Nanobody variants against a Micromonospora flavin reductase

The starting design is a nanobody that rests all three CDR loops against a largely helical surface of its target, a flavin reductase from Micromonospora.

Target sequence: MPRYRPHVAARPSWRCRVCGVAWPCSPARLALLGEYRHDRTALLIYLGTLLHEAMTDLAGLSERASPPSRPGGREAPGELSHRFLTWAKARDS

Starting nanobody: EVQLVESGGGVVQPGGSLRLSCAASGFSISDSLLYWYRQAAGIERELIASIFFFGKTKYVDSVKGRFTISRDNSENTMYLQMNSLRAEDTGLYYCAAITLTLDRPTALYWGQGTLVTVSS

Here is the predicted structure of the unmutated complex.
Amino acid sequence: MPRYRPHVAARPSWRCRVCGVAWPCSPARLALLGEYRHDRTALLIYLGTLLHEAMTDLAGLSERASPPSRPGGREAPGELSHRFLTWAKARDS
Amino acid sequence: EVQLVESGGGVVQPGGSLRLSCAASGFSISDSLLYWYRQAAGIERELIASIFFFGKTKYVDSVKGRFTISRDNSENTMYLQMNSLRAEDTGLYYCAAITLTLDRPTALYWGQGTLVTVSS
Repeated sequence: MPRYRPHVAARPSWRCRVCGVAWPCSPARLALLGEYRHDRTALLIYLGTLLHEAMTDLAGLSERASPPSRPGGREAPGELSHRFLTWAKARDS
Repeated sequence: EVQLVESGGGVVQPGGSLRLSCAASGFSISDSLLYWYRQAAGIERELIASIFFFGKTKYVDSVKGRFTISRDNSENTMYLQMNSLRAEDTGLYYCAAITLTLDRPTALYWGQGTLVTVSS
């Protein structure tokens, strides 16, 4: 059966629509690793596409949430790239 | 080692043009997400333009129609063409890259910045 109601990101927040946690959540990561098990480069390109969209969306979120709130910790661009890509790069470590 | 070096900044009158360059070494820009950021005095660094594969680009509204991001993979260099410059465009301009290859740790790499001054 095709996947129904997958763990996909809500925009512009980039939280999982099912779990409510920062996307990609653990179930999304496992599904993506399984789907791309034979083509890790394709996975990285796909995640890079999503990271590109997330960086522009969250820049807009940062503008809207500036005063008096502070971002909820890890919204720096370096942290976002780590969140989207690192788990997909390191397999054997 | 990974290096990004910006150049092309300078002093220009309002309405003028500048072309910034970002020369990359230690990695190929063809496998990377590429960005331009700027930072005015007393303000946080802001994303202003991005370029993805196949010429896919995004811009913040304040620069749309005036700035053009581009890449030349054969020269391993990204560019920012800035036209119709305004005083509010004054600031330090940084290029940034995120590599998508398996042979590199995930990191957002930054250049050192090139200063653009739009003086009336």

Numbering runs sequentially along each chain. The nanobody's CDR1 sits over target Gly48, Leu51, His52 and Met55, while CDR2 gathers around target His52 and Glu53. CDR3 stretches from target Arg40 to the segment between target Pro77 and Lys89. Nothing here is measured in a lab: every structure and outcome is a computed prediction.

1. What happens with Ile51 to Met in CDR2, plus Thr101 to Phe and Thr106 to Leu in CDR3? Result: the mutant is predicted to bind far worse than the start. Thr106 originally hydrogen-bonds to target Thr86, which a leucine side chain cannot do. No reliable complex emerges, however, and the blame cannot be divided among the replacements.

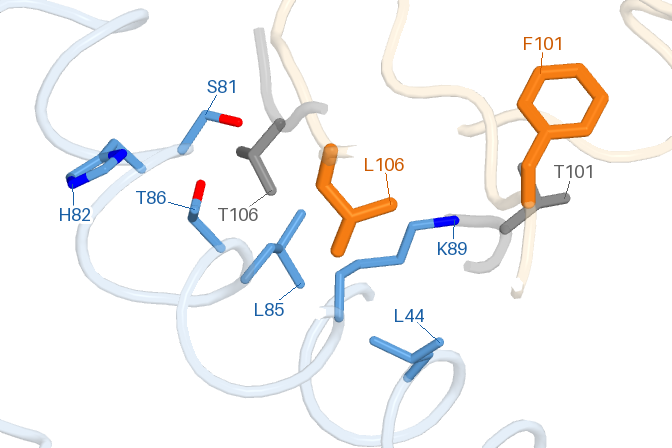
Thr106 to Leu and Thr101 to Phe near target Thr86 and Lys89, with old side chains gray, new ones orange and target residues blue. Dashes in these pictures mark polar contacts in a single prediction; the text counts only contacts that most of the models share.

2. How do Thr101 to Ser, Leu102 to Glu and Thr106 to Gly fare together in CDR3? Result: predicted binding is about unchanged, so the start remains the running best. Glu102 keeps leucine's contacts with target Arg40 and Leu44 and adds hydrogen bonding to target Thr41. The loop also loses backbone hydrogen bonds to target Lys89, so gains and losses may cancel.

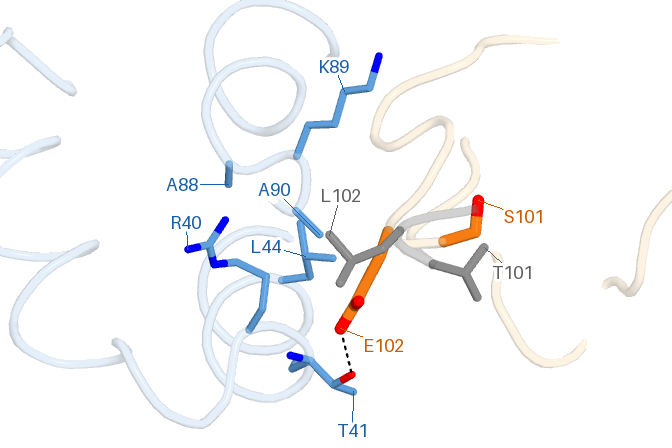
Leu102 to Glu and Thr101 to Ser beside target Arg40, Thr41 and Leu44.

3. What does Thr99 to Gly do in CDR3? Result: computed binding goes down sharply. Thr99 hydrogen-bonds to target Lys89 through its backbone, which glycine also has, so that contact does not explain the drop. The mutant cannot be placed with confidence, perhaps because glycine loosens the loop.

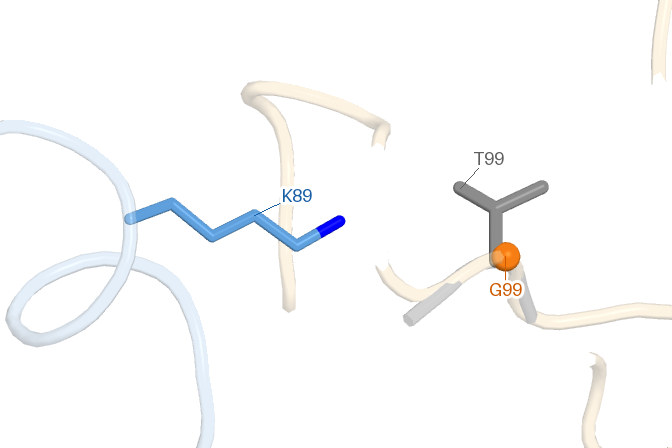
Thr99 to Gly, overlaid on the earlier pose near target Lys89.

4. What about Thr106 to Gly alone? Result: predicted binding is stronger, and this becomes the running best. Threonine's packing and its hydrogen bond to target Thr86 give way to a backbone hydrogen bond with target Ser81. Neighboring Pro105 now settles against target Leu44, Leu85 and Lys89. Removing the side chain seems to let CDR3 seat more favorably, although Thr99 and Thr101 lose their bonds to target Lys89.

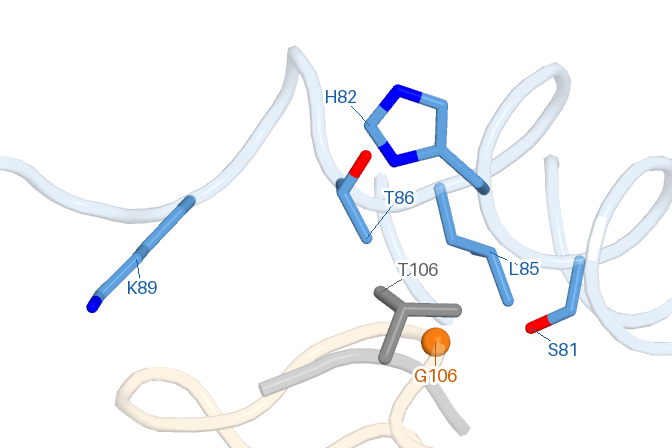
Thr106 to Gly beside target Ser81, Leu85 and Thr86.

5. With Gly106 carried forward, what follows from Leu33 to Ser in CDR1? Result: the mutant scores far below the running best. Leu33 covers target Gly48 and Leu51, where glycine leaves room on the helix for a nonpolar partner. Small, polar serine probably cannot fill that space, though its placement is uncertain.

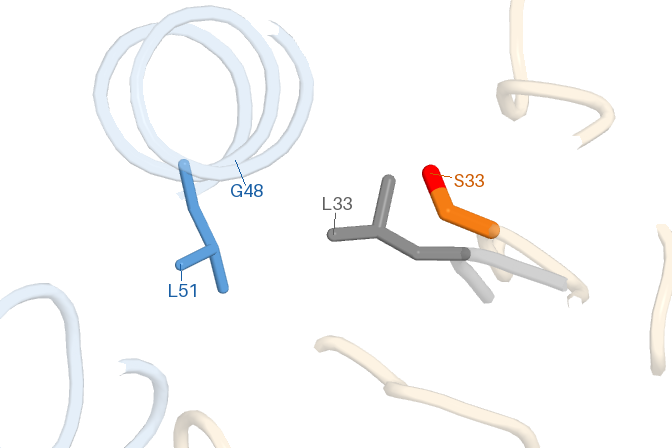
Leu33 to Ser, overlaid on the earlier pose by target Gly48 and Leu51.

6. How does CDR3 respond to Leu102 to Tyr? Result: predicted binding is much weaker. Leu102 lies against target Arg40, and the tyrosine version yields no dependable arrangement. Its larger, rigid ring may not fit this end of the helix.

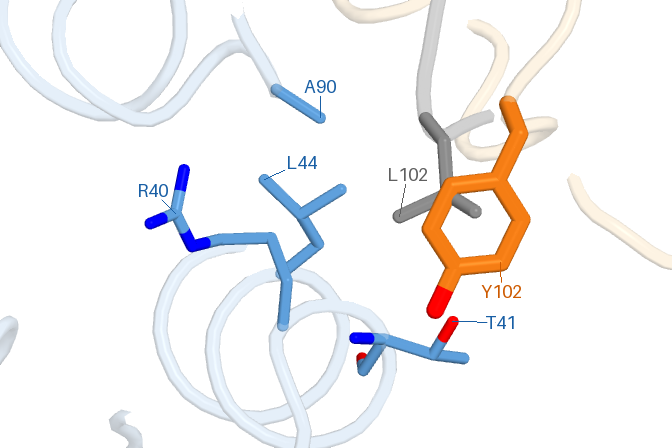
Leu102 to Tyr, overlaid on the earlier pose near target Arg40, Thr41 and Ala90.

7. What comes of Lys58 to Ser in CDR2, with Thr101 to Trp and Gly106 to Leu in CDR3? Result: the mutant is predicted to bind far worse. Serine cannot keep Lys58's salt bridge to target Glu53, and the other replacements add bulk near target Leu44 and Ser81. Any of them could be responsible, and the new contacts are unresolved.

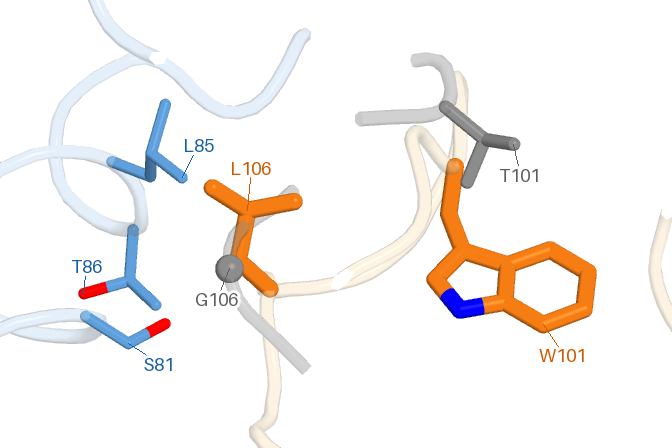
Gly106 to Leu and Thr101 to Trp, overlaid on the earlier pose with target Ser81, Leu85 and Thr86.

8. What is the effect of Leu108 to Glu, late in CDR3? Result: computed binding goes down steeply. Leu108 rests on the nonpolar ring of target Pro77. The mutant has no trustworthy pose, but a charged carboxylate is plausibly a poor partner for that surface.

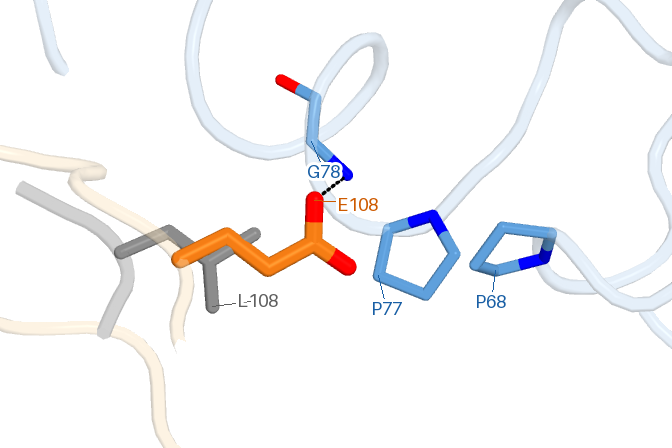
Leu108 to Glu near target Pro77 and Gly78.

9. And Ala107 to Gly, one position earlier? Result: it scores far below the running best. Ala107 only grazes target Ser81, and the mutant's placement is unclear, so contacts explain little. Alanine may help hold the loop's shape, since consecutive glycines would be very flexible.

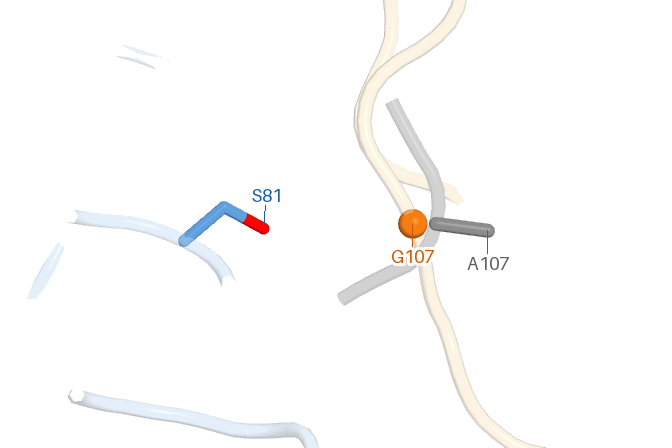
Ala107 to Gly, overlaid on the earlier pose beside target Ser81.

10. How does Lys56 to Pro play out in CDR2? Result: predicted binding is far weaker. Lys56 forms a salt bridge with target Glu53, whereas proline merely brushes target His52. Nearby Lys58 also loses its hydrogen bond to target Thr56. Both the missing charge and proline's constrained backbone may contribute.

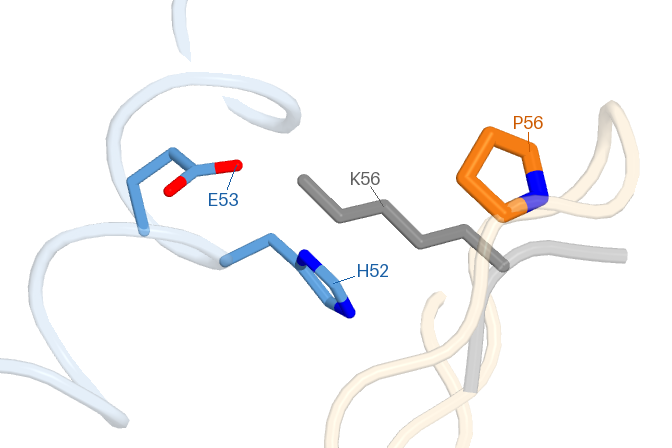
Lys56 to Pro beside target His52 and Glu53.

11. What if Lys58 to Tyr in CDR2 accompanies Asp103 to Glu and Gly106 to His in CDR3? Result: the mutant is predicted to bind much worse. Tyrosine lacks the charge that pairs Lys58 with target Glu53, histidine adds bulk beside target Ser81, and Asp103 has only a glancing contact with target Lys89. No convincing complex is found, and the cause stays open.

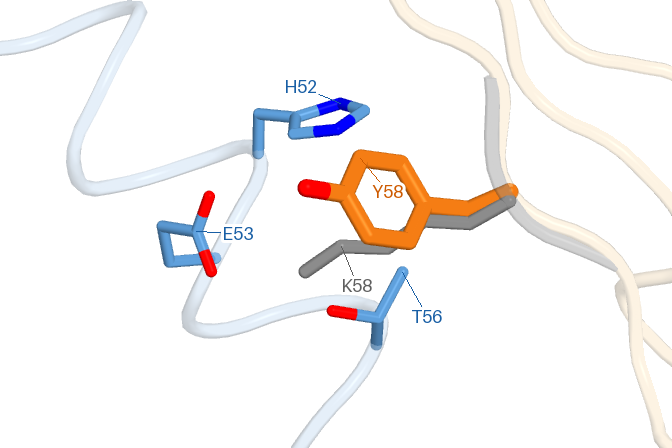
Lys58 to Tyr, overlaid on the earlier pose near target His52, Glu53 and Thr56.

12. Where do Lys56 to Asn and Tyr59 to Ile in CDR2, with Pro105 to Gln in CDR3, lead? Result: computed binding goes far down. The replacements remove a charge facing target Glu53, alter a faint contact with target Leu61, and put a polar side chain where proline meets target Leu44 and Leu85. The new geometry is uncertain, and their effects cannot be separated.

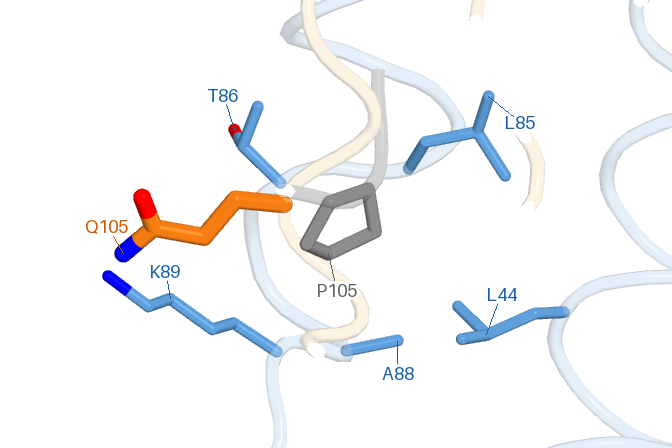
Pro105 to Gln, overlaid on the earlier pose among target Leu44, Leu85 and Lys89.

13. What does Pro105 to Ala do by itself? Result: the mutant scores above the running best and takes its place. Alanine keeps proline's contacts with target Leu44 and Lys89 but gives up target Leu85. The contacts do not explain the gain; a small nonpolar residue with a freer backbone may fit more easily.

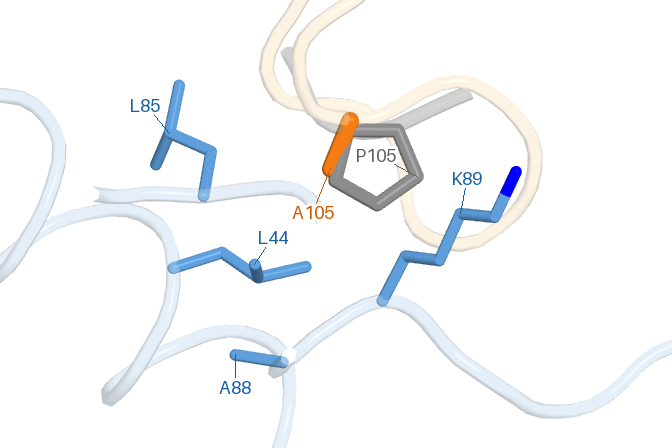
Pro105 to Ala among target Leu44, Leu85 and Lys89.

14. With Ala105 and Gly106 in place, how do Ile51 to Val, Phe52 to Asn and Phe53 to Ile fare in CDR2? Result: the mutant is predicted to bind better, and all three carry forward. Asn52 keeps contact with target His52 but releases target Gly48 and Thr49, while Val51 stays peripheral. Ile53 now packs against target Ile45, Phe54 against target Ile45 and Thr49, and Lys56 against target His52. The loop appears to spread along the helix, though no single replacement can take the credit.

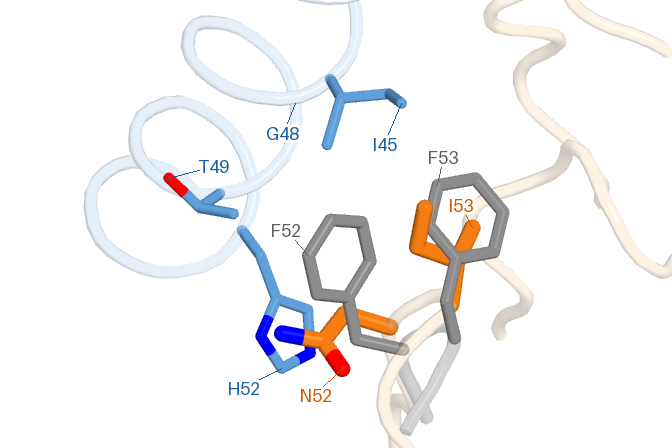
Phe52 to Asn and Phe53 to Ile along target Ile45, Thr49 and His52.

15. What happens with Leu33 to Phe, Val51 to Ile and Leu108 to Phe, one in each CDR? Result: predicted binding is much weaker. Phe33 trades target Leu51 for target Thr49 and His52, and Phe108 adds target Met55. Despite some new contacts elsewhere, Ser50 loses its hydrogen bond to target His52, and Ile53 leaves target Ile45. The larger rings may push the interface out of register.

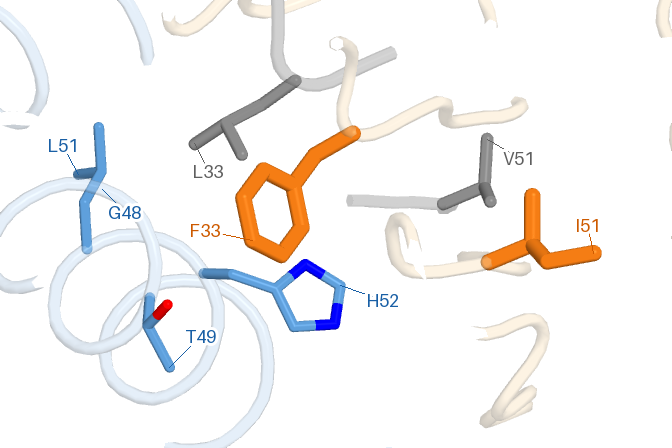
Leu33 to Phe and Val51 to Ile near target Gly48, Leu51 and His52.

16. What does Leu108 to Tyr bring to CDR3? Result: the mutant scores below the running best. Tyrosine keeps leucine's contact with target Pro77 and adds target Gly78. Yet Trp110 leaves target Pro77, Lys56 leaves target His52, and Leu102 leaves target Thr41, suggesting that making room for the ring disturbs the wider fit.

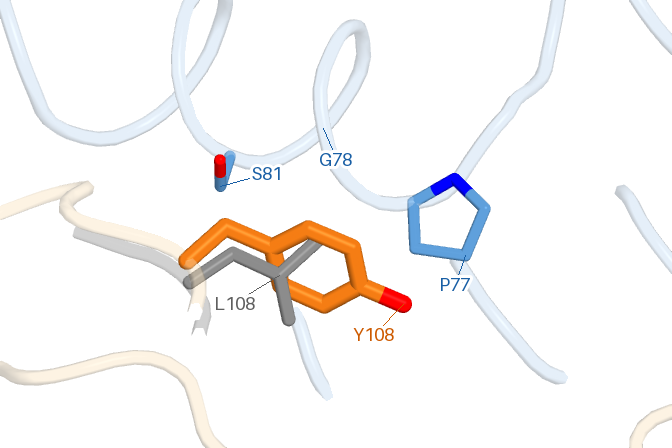
Leu108 to Tyr beside target Pro77, Gly78 and Ser81.

The best design overall is mutant 14, which is predicted to bind far better than the start and has a confidently modelled interface. It carries Ile51 to Val, Phe52 to Asn, Phe53 to Ile, Pro105 to Ala and Thr106 to Gly.

Final nanobody: EVQLVESGGGVVQPGGSLRLSCAASGFSISDSLLYWYRQAAGIERELIASVNIFGKTKYVDSVKGRFTISRDNSENTMYLQMNSLRAEDTGLYYCAAITLTLDRAGALYWGQGTLVTVSS

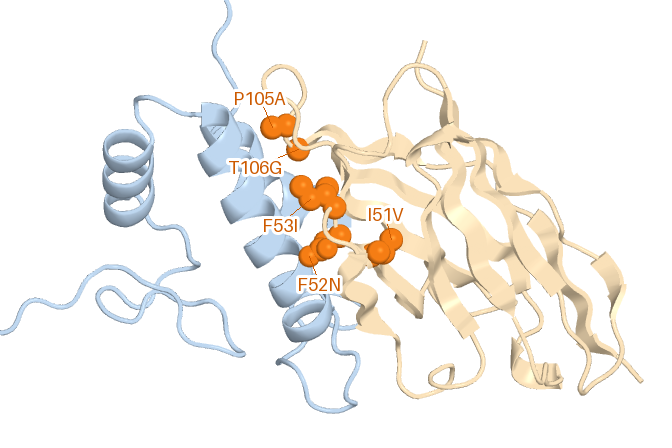
The final complex, with the target pale blue, the nanobody pale orange and side chains that differ from the start as orange spheres.

For this target, the predictions favor nonpolar side chains of moderate size: Leu33 over target Gly48 and Leu51, Leu102 by target Arg40, and Leu108 on target Pro77. Ile98 and Leu100 add packing but are never varied. In CDR2, the favored arrangement has positively charged Lys56 and Lys58 facing target Glu53, small polar residues around target His52, and hydrophobic Ile53 and Phe54 on target Ile45.

In CDR3, the predictions prefer small residues at 105 and 106, with the backbone reaching target Ser81. That preference is local, since glycine at 99 or 107 sharply weakens computed binding. The predictions also argue against proline at 56, serine at 33, glutamate at 108, and aromatic rings in place of the leucines tested, even where those rings add contacts.